The target is a GYD domain-containing protein from a Deltaproteobacteria bacterium, possibly a single domain of it. The site is a methionine-rich surface formed by helices, a loop and the adjoining strand.

Target sequence: MIQINNAKLLKGYDHWKNEFEKESNIQMRERAGIKVLAYGWNEERERMYSVVEIESPESVKQVLMSPEGMQAIQDAGVDMTSMEMIPLT

The starting binder is a 92-residue helical miniprotein: DELIKVAAGFVAFELKSYLASPSADNVKGFIMALENLIENYKDNKEVVERVEGLIKVLEKGGKNDKEKVKKAVEKVADADPDLKVLKEFLNQ

Structure prediction before any mutation:
């Protein structure tokens, strides 16, 4: 399924992008069955947007809630309380 | 490095999903995020007890009784300043 994610960033887009593109984060997303189709910054809304294809919502949640996933979210500066996940079917 | 705010963010996301559609799958996702929150609050027995109470409410009838769930969420949100954000989604 395809999903649009968006959230506020606490450490800025350049910092988030550097974290997002790290090999360890690429490998973690691959283990979760997440394929990144696009990502970027929306200037007007001041939010990161990403478009992903996911294999299983449950496995994605389990990986993101793992100690490694939560640390990666914190390190990238994603404000999870602002997160929106919009499925496209 | 304190991950409480990340864990609270997952709870906020699942609360929003549950309130929009209190399906069995969304109840399950909400419980998962709450169990994760407990792992980040082990030193605060009041928070843990209130979160466990909310989990039990969800397990017993979360599909059918949104108002009981909302009241249990308020108790959780009142237990710690970092959980106060959960109240913002109850008035939607």
């Amino acid at each position: 399924m395809i999903q649009i994610n968006n959230a506020k960033l606490l450490k800025g887009y350049d910092h988030w992008k550097n974290e997002f593109e790290k090999e360890s984060n690429i490998q973690m997303r691959e283990r979760a069955g997440i394929k990144v189709l696009a990502y970027g910054w929306n200037e007007e809304r001041e939010r990161m947007y990403s478009v992903v294809e996911i294999e299983s919502p449950e496995s994605v949640k389990q990986v993101l809630m793992s100690p490694e996933g939560m640390q990666a979210i914190q390190d990238a500066g994603v404000d999870m309380t602002s997160m929106e996940m919009i499925p496209l079917t | 490095d304190e991950l409480i705010k990340v864990a609270a963010g997952f709870v906020a996301f699942e609360l929003k999903s549950y309130l929009a559609s209190p399906s069995a799958d969304n109840v399950k996702g909400f419980i998962m995020a709450l169990e994760n929150l407990i792992e980040n609050y082990k030193d605060n027995k009041e928070v843990v007890e209130r979160v466990e109470g909310l989990i039990k409410v969800l397990e017993k009838g979360g599909k059918n009784d949104k108002e009981k769930v909302k009241k249990a969420v308020e108790k959780v949100a009142d237990a710690d300043p970092d959980l106060k954000v959960l109240k913002e989604f109850l008035n939607q």

The binder's first helix lays Val6, Phe10 and Phe13 across the site, with Glu14 forming a salt bridge to target Lys61. Its second helix meets target Met65 through Met32 and Asn36. All structures and binding outcomes here come from computer prediction, with nothing measured in the lab. Each step modifies the reference, meaning the best design so far.

Ala7Val + Phe13Leu + Asn36Trp appears to impair predicted binding severely. In the reference, Ala7 grazes target Met70, Phe13 rests on target Met85, and Asn36 lies against target Met65. The variant cannot be placed reliably on the target, so crowding at positions 7 and 36 and a lost ring at 13 are only possible explanations.

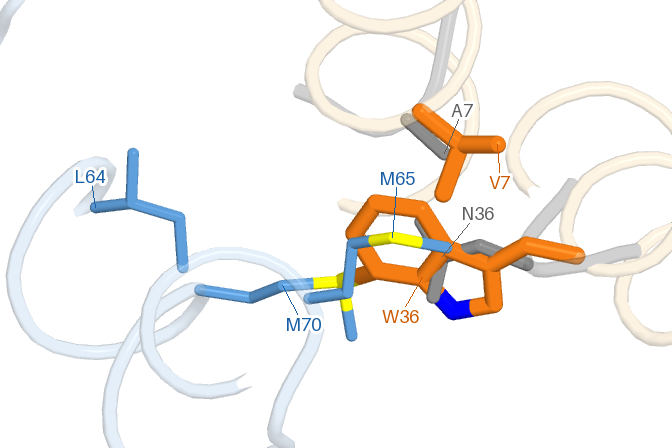
Asn36Trp and Ala7Val near target Leu64, Met65 and Met70, with old side chains in gray, new ones in orange and target residues in blue. In every panel, a dashed line is a polar contact in that particular model; a bond that most other predictions lack is treated as absent in the text.

In terms of modelled binding, Leu3Thr + Val6Trp + Gly9Phe makes the binder far inferior to the reference. Leu3 and Val6 normally share target Met70 and Gln74, while Gly9 skims target Met80 and Thr81. No dependable complex emerges. Two large rings on the first helix may simply leave the target too little room.

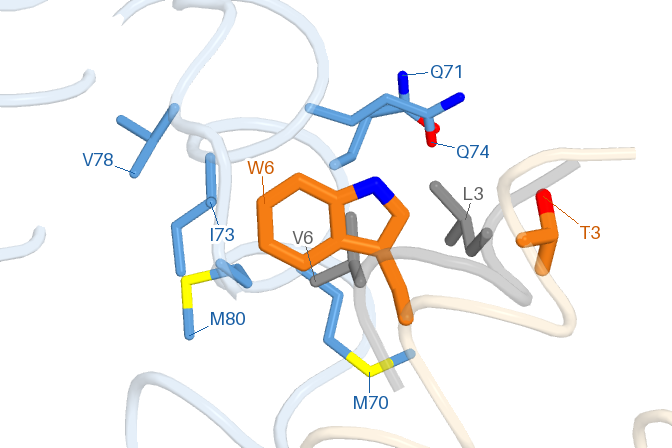
Val6Trp and Leu3Thr beside target Met70, Ile73, Gln74 and Met80.

If Ala7Phe is engineered in alone, the target is expected to find the binder a much looser partner. Alanine only brushes target Met70, which might look like a gap to fill, yet phenylalanine leaves the binding arrangement uncertain. The ring probably disrupts the fit, either against the target or within the binder.

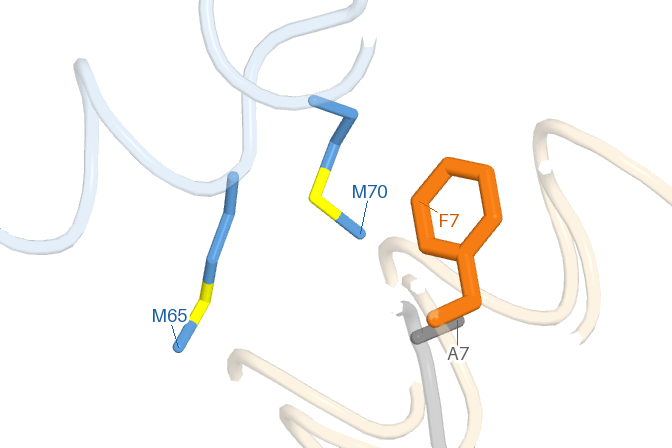
Ala7Phe with target Met65 and Met70.

The computed verdict on Glu2Asp + Ala7Phe + Phe10Tyr is greatly reduced binding, again without a trustworthy complex. Glu2 hardly reaches target Gln74, whereas Phe10 sits among target Leu64, Met65, Ile73 and Met80. A hydroxyl could be costly in such greasy surroundings, but Ala7Phe is damaging enough alone that tyrosine cannot be judged.

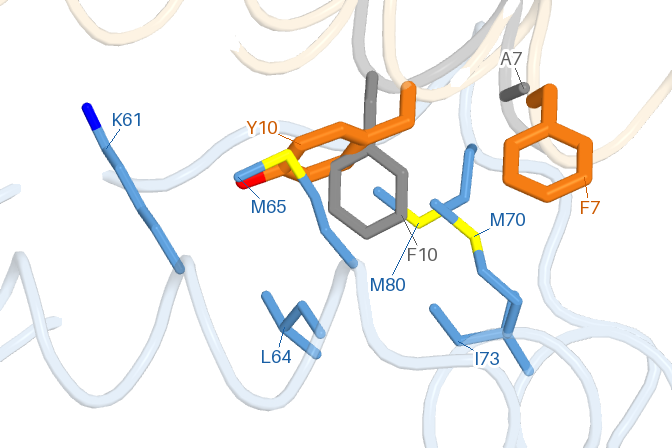
Phe10Tyr and Ala7Phe near target Leu64, Met65, Met70 and Ile73.

Leu3Tyr + Gly9Ser + Ala33Leu appears to weaken modelled binding sharply. All three side chains grow: one in the opening loop beside target Met70 and Gln74, one by target Met80 and Thr81, and one on the second helix near target Met65. With no reliable placement, the cause stays open.

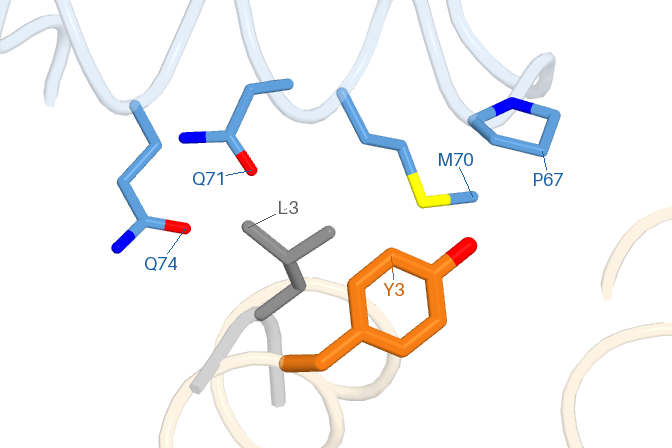
Leu3Tyr with target Pro67, Met70, Gln71 and Gln74.

Val6Leu + Glu14Val + Asn40His presumably leaves the binder well below the reference in predicted binding. Valine at 14 cannot keep the salt bridge to target Lys61, and leucine changes the shape that fits against target Met70, Ile73 and Gln74. Asn40 had only a marginal contact with that same methionine. The complex is too uncertain to separate these effects.

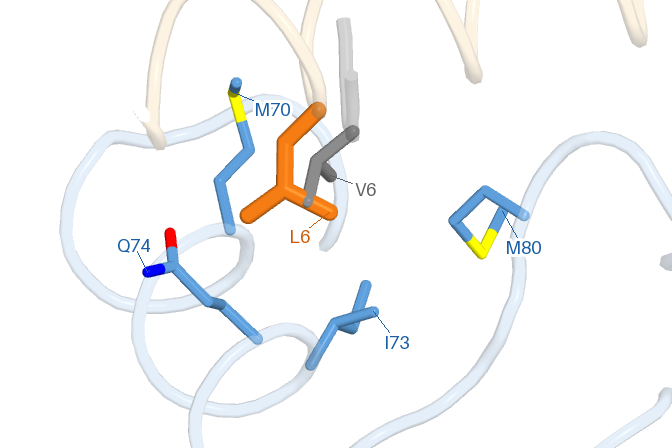
Val6Leu among target Met70, Ile73, Gln74 and Met80.

With Asp1Leu + Leu3Tyr + Asn36Leu built in, the target is predicted to find a far looser partner. Here new contacts are visible. Leu1 reaches target Gln71, and Leu36 covers target Met70 as well as Met65. Tyr3 keeps target Met70 but trades Gln74 for Gln71, to which it hydrogen bonds. These additions do not explain the drop, though losing Gln74 may contribute.

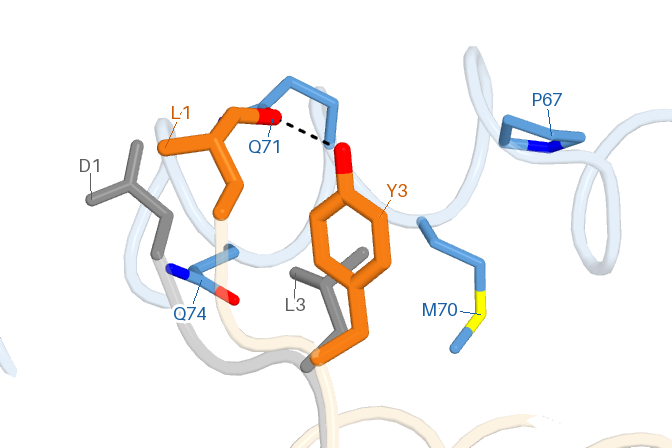
Leu3Tyr and Asp1Leu near target Met70, Gln71 and Gln74.

The verdict on Asn40His by itself is improved predicted binding. Where asparagine on the second helix scarcely met target Met70, histidine lies against it, and the binder's Phe13 picks up target Met83. A flat ring plausibly offers methionine's flexible, polarizable side chain a better surface than a small amide does. This design becomes the reference, and the earlier loss with His40 likely came from its companions.

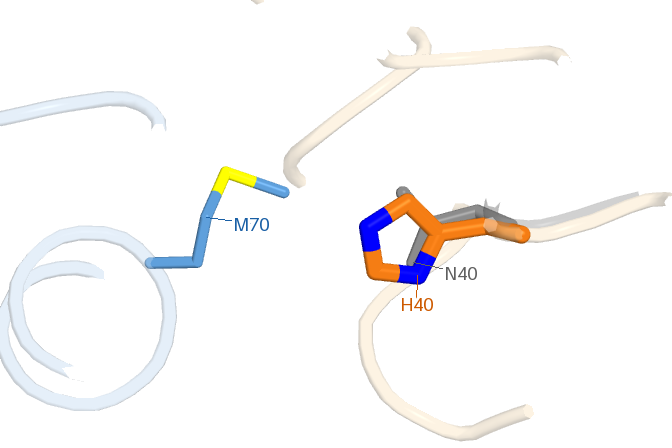
Asn40His next to target Met70.

Glu2Phe + Val6Ala + Phe13Val appears to impair computed binding heavily, leaving no credible complex. Besides putting a ring near target Gln74, it shrinks two contact residues: Val6, against target Met70, Ile73 and Gln74, and Phe13, against target Met83 and Met85. Lost hydrophobic coverage is a reasonable guess.

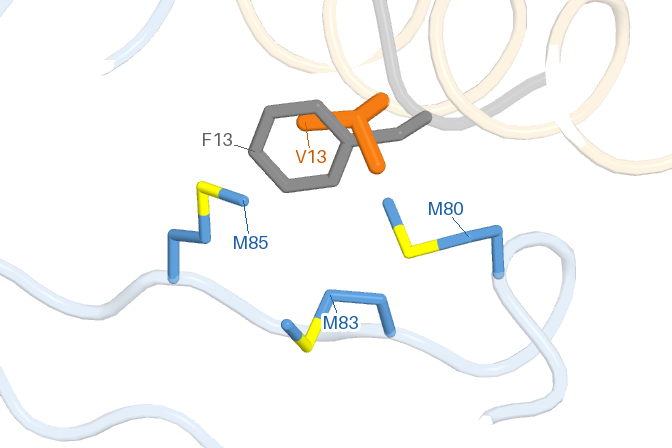
Phe13Val beside target Met80, Met83 and Met85.

For predicted binding, Leu3His makes the binder inferior to the reference. Like tyrosine before it, histidine keeps target Met70, gives up Gln74 and hydrogen bonds to Gln71. The binder's Phe13 also loses target Met83, and His40 loses target Met70. The new bond apparently does not make up for the fit that leucine provides.

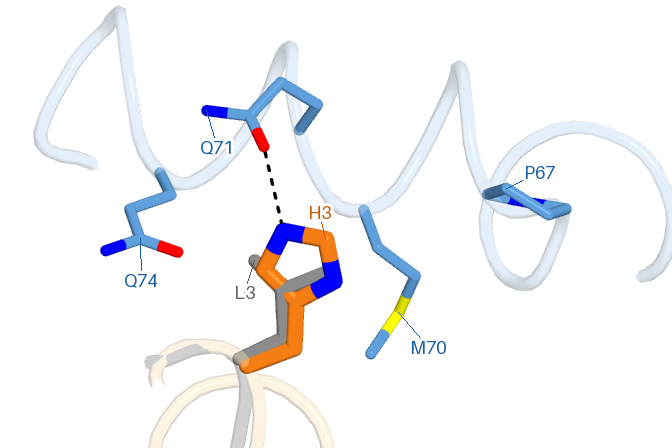
Leu3His with target Met70, Gln71 and Gln74.

If Gly9Arg is introduced, the target should find the binder a much looser partner in the model. Arginine leans on target Thr81, which glycine only skimmed, and Glu2 gains target Gln74. However, Leu3 loses that glutamine, Phe10 loses a contact with target Met70, and Ala12 loses one with target Thr81. The long side chain seems to nudge the first helix out of place.

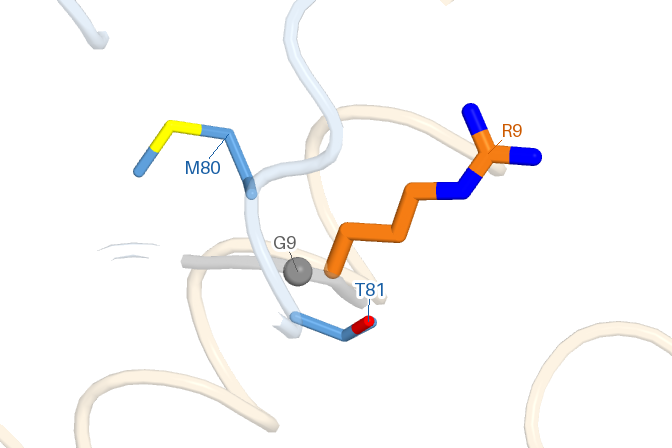
Gly9Arg beside target Met80 and Thr81.

The modelled verdict on Gly9Arg + Glu35Arg + His40Leu is strongly reduced binding. Arg9 again meets target Thr81, and Leu3 and Phe10 suffer the same losses. Glu2 hydrogen bonds to target Gln74, while Phe89 replaces the binder's Val85 against target Thr81. Position 35 stays clear of the target, and Leu40 retains target Met70, so the recurring Arg9 is the likeliest cause.

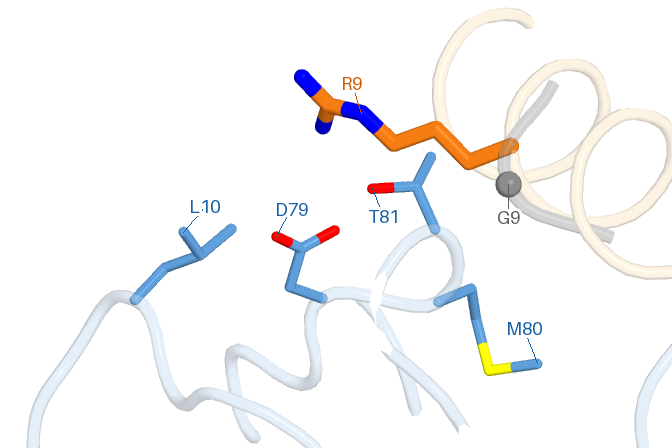
Gly9Arg near target Asp79, Met80 and Thr81.

Glu2Ser + Leu34Ala + Tyr41Met appears to improve predicted binding. Ser2 forms a backbone hydrogen bond with target Gln74, which Glu2 hardly reached, and the binder's Phe89 settles against target Thr81. A shorter side chain may let the opening loop approach more closely. Positions 34 and 41 have no steady target contact before or after, but could act through the fold, so the credit cannot be assigned. All three enter the reference.

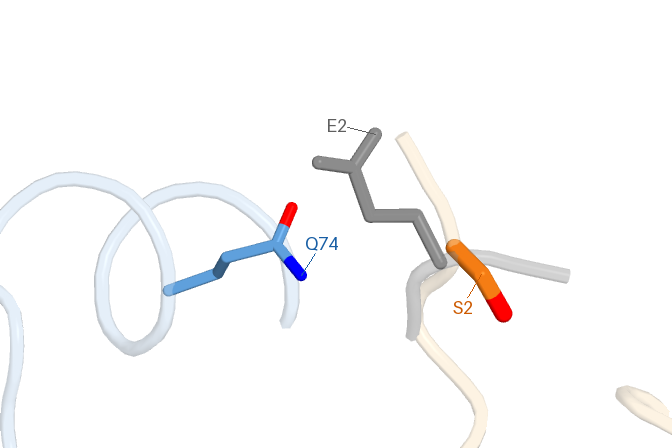
Glu2Ser next to target Gln74.

In computed binding, Asp1Gly + Phe10Leu + Val51Ala leaves the binder about on par with the reference. Leu10 keeps target Leu64, Met70 and Met80 but loses Met65 and Ile73. Binder neighbors may compensate: Phe13 gains target Met80, Glu14 presses against target Lys61, and Ala33 reaches target Met65, although Phe89 lets go of target Thr81. Gly1 and Ala51 make no steady contact. The reference stays unchanged.

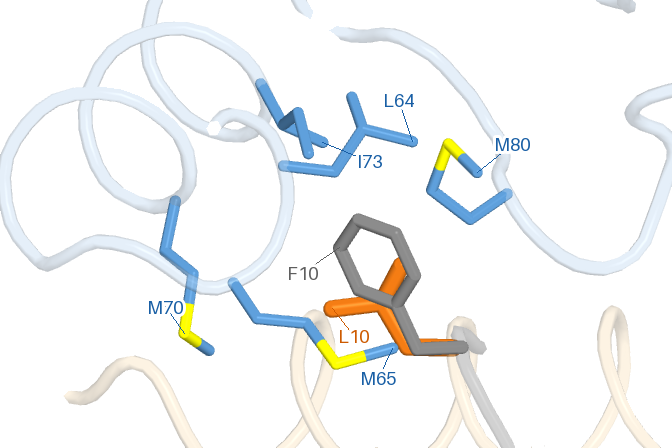
Phe10Leu among target Leu64, Met65, Met70, Ile73 and Met80.

If Ser17Glu + Gly29Ser + Phe89Val is engineered in, the target is expected to find a tighter partner. Ser17 had no steady contact, but Glu17, one turn along from Glu14, forms another salt bridge to target Lys61. Phe13 and Glu14 now also lie against that lysine. Ser29 only grazes it, as glycine did, and Val89 largely withdraws from target Thr81. The charge pair is an appealing explanation, though it is not isolated here. All three are carried forward.

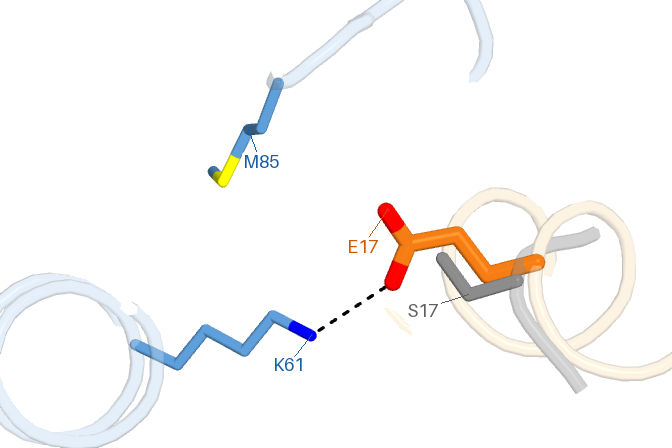
Ser17Glu with target Lys61 and Met85.

The verdict on Glu17Leu is reduced predicted binding. Leucine cannot form the salt bridge and hardly reaches target Lys61. The binder's Phe13 and Glu14 lose their packing against the lysine, and a new hydrogen bond to it from Ser29 does not seem to compensate. This suggests that Glu17 both pairs with the charge and holds the lysine where its neighbors can reach it. Glutamate stays.

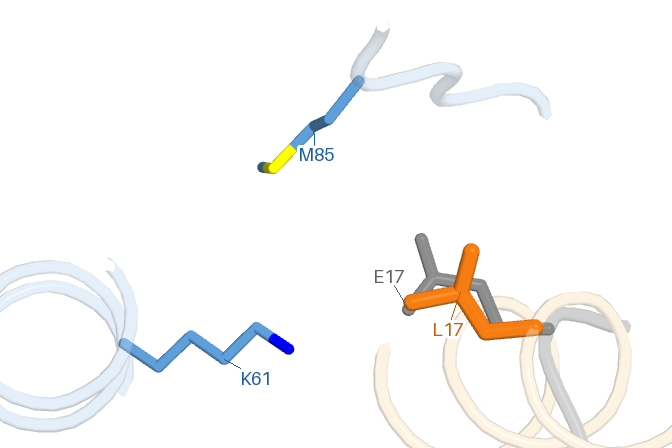
Glu17Leu with target Lys61 and Met85.

The best design overall therefore carries Glu2Ser + Ser17Glu + Gly29Ser + Leu34Ala + Asn40His + Tyr41Met + Phe89Val. It is predicted to bind far better than the start, with a confidently modelled interface.

Final sequence: DSLIKVAAGFVAFELKEYLASPSADNVKSFIMAAENLIEHMKDNKEVVERVEGLIKVLEKGGKNDKEKVKKAVEKVADADPDLKVLKEVLNQ

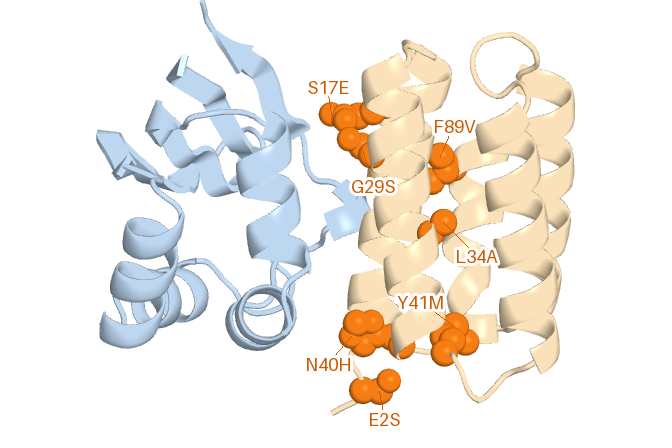
The final complex, with the target in pale blue, the binder in pale orange and side chains that differ from the start as orange spheres.

For this target, the predictions favor a hydrophobic stripe along the binder's opening loop and first helix. Leu3 and Val6 cover target Met70 and Gln74, Phe10 fills the patch around target Leu64, Met65, Ile73 and Met80, and Phe13 covers target Met83 and Met85. Leucine at 10 is tolerated in the one combination tried. On the second helix, Met32 and Asn36 meet target Met65, and a histidine at 40 is favored against target Met70.

Around that core, the favored design places acidic Glu14 and Glu17 at target Lys61 and uses the backbone of Ser2 to hydrogen bond with target Gln74. The binder's Ala12, Lys16 and Val85 surround target Thr81. The predictions argue against bulk at positions 7 and 9, polar rings at 3, and trading the charge at 17 for leucine. Changes at 6 and 13 also call for caution, though they fared poorly only in combinations.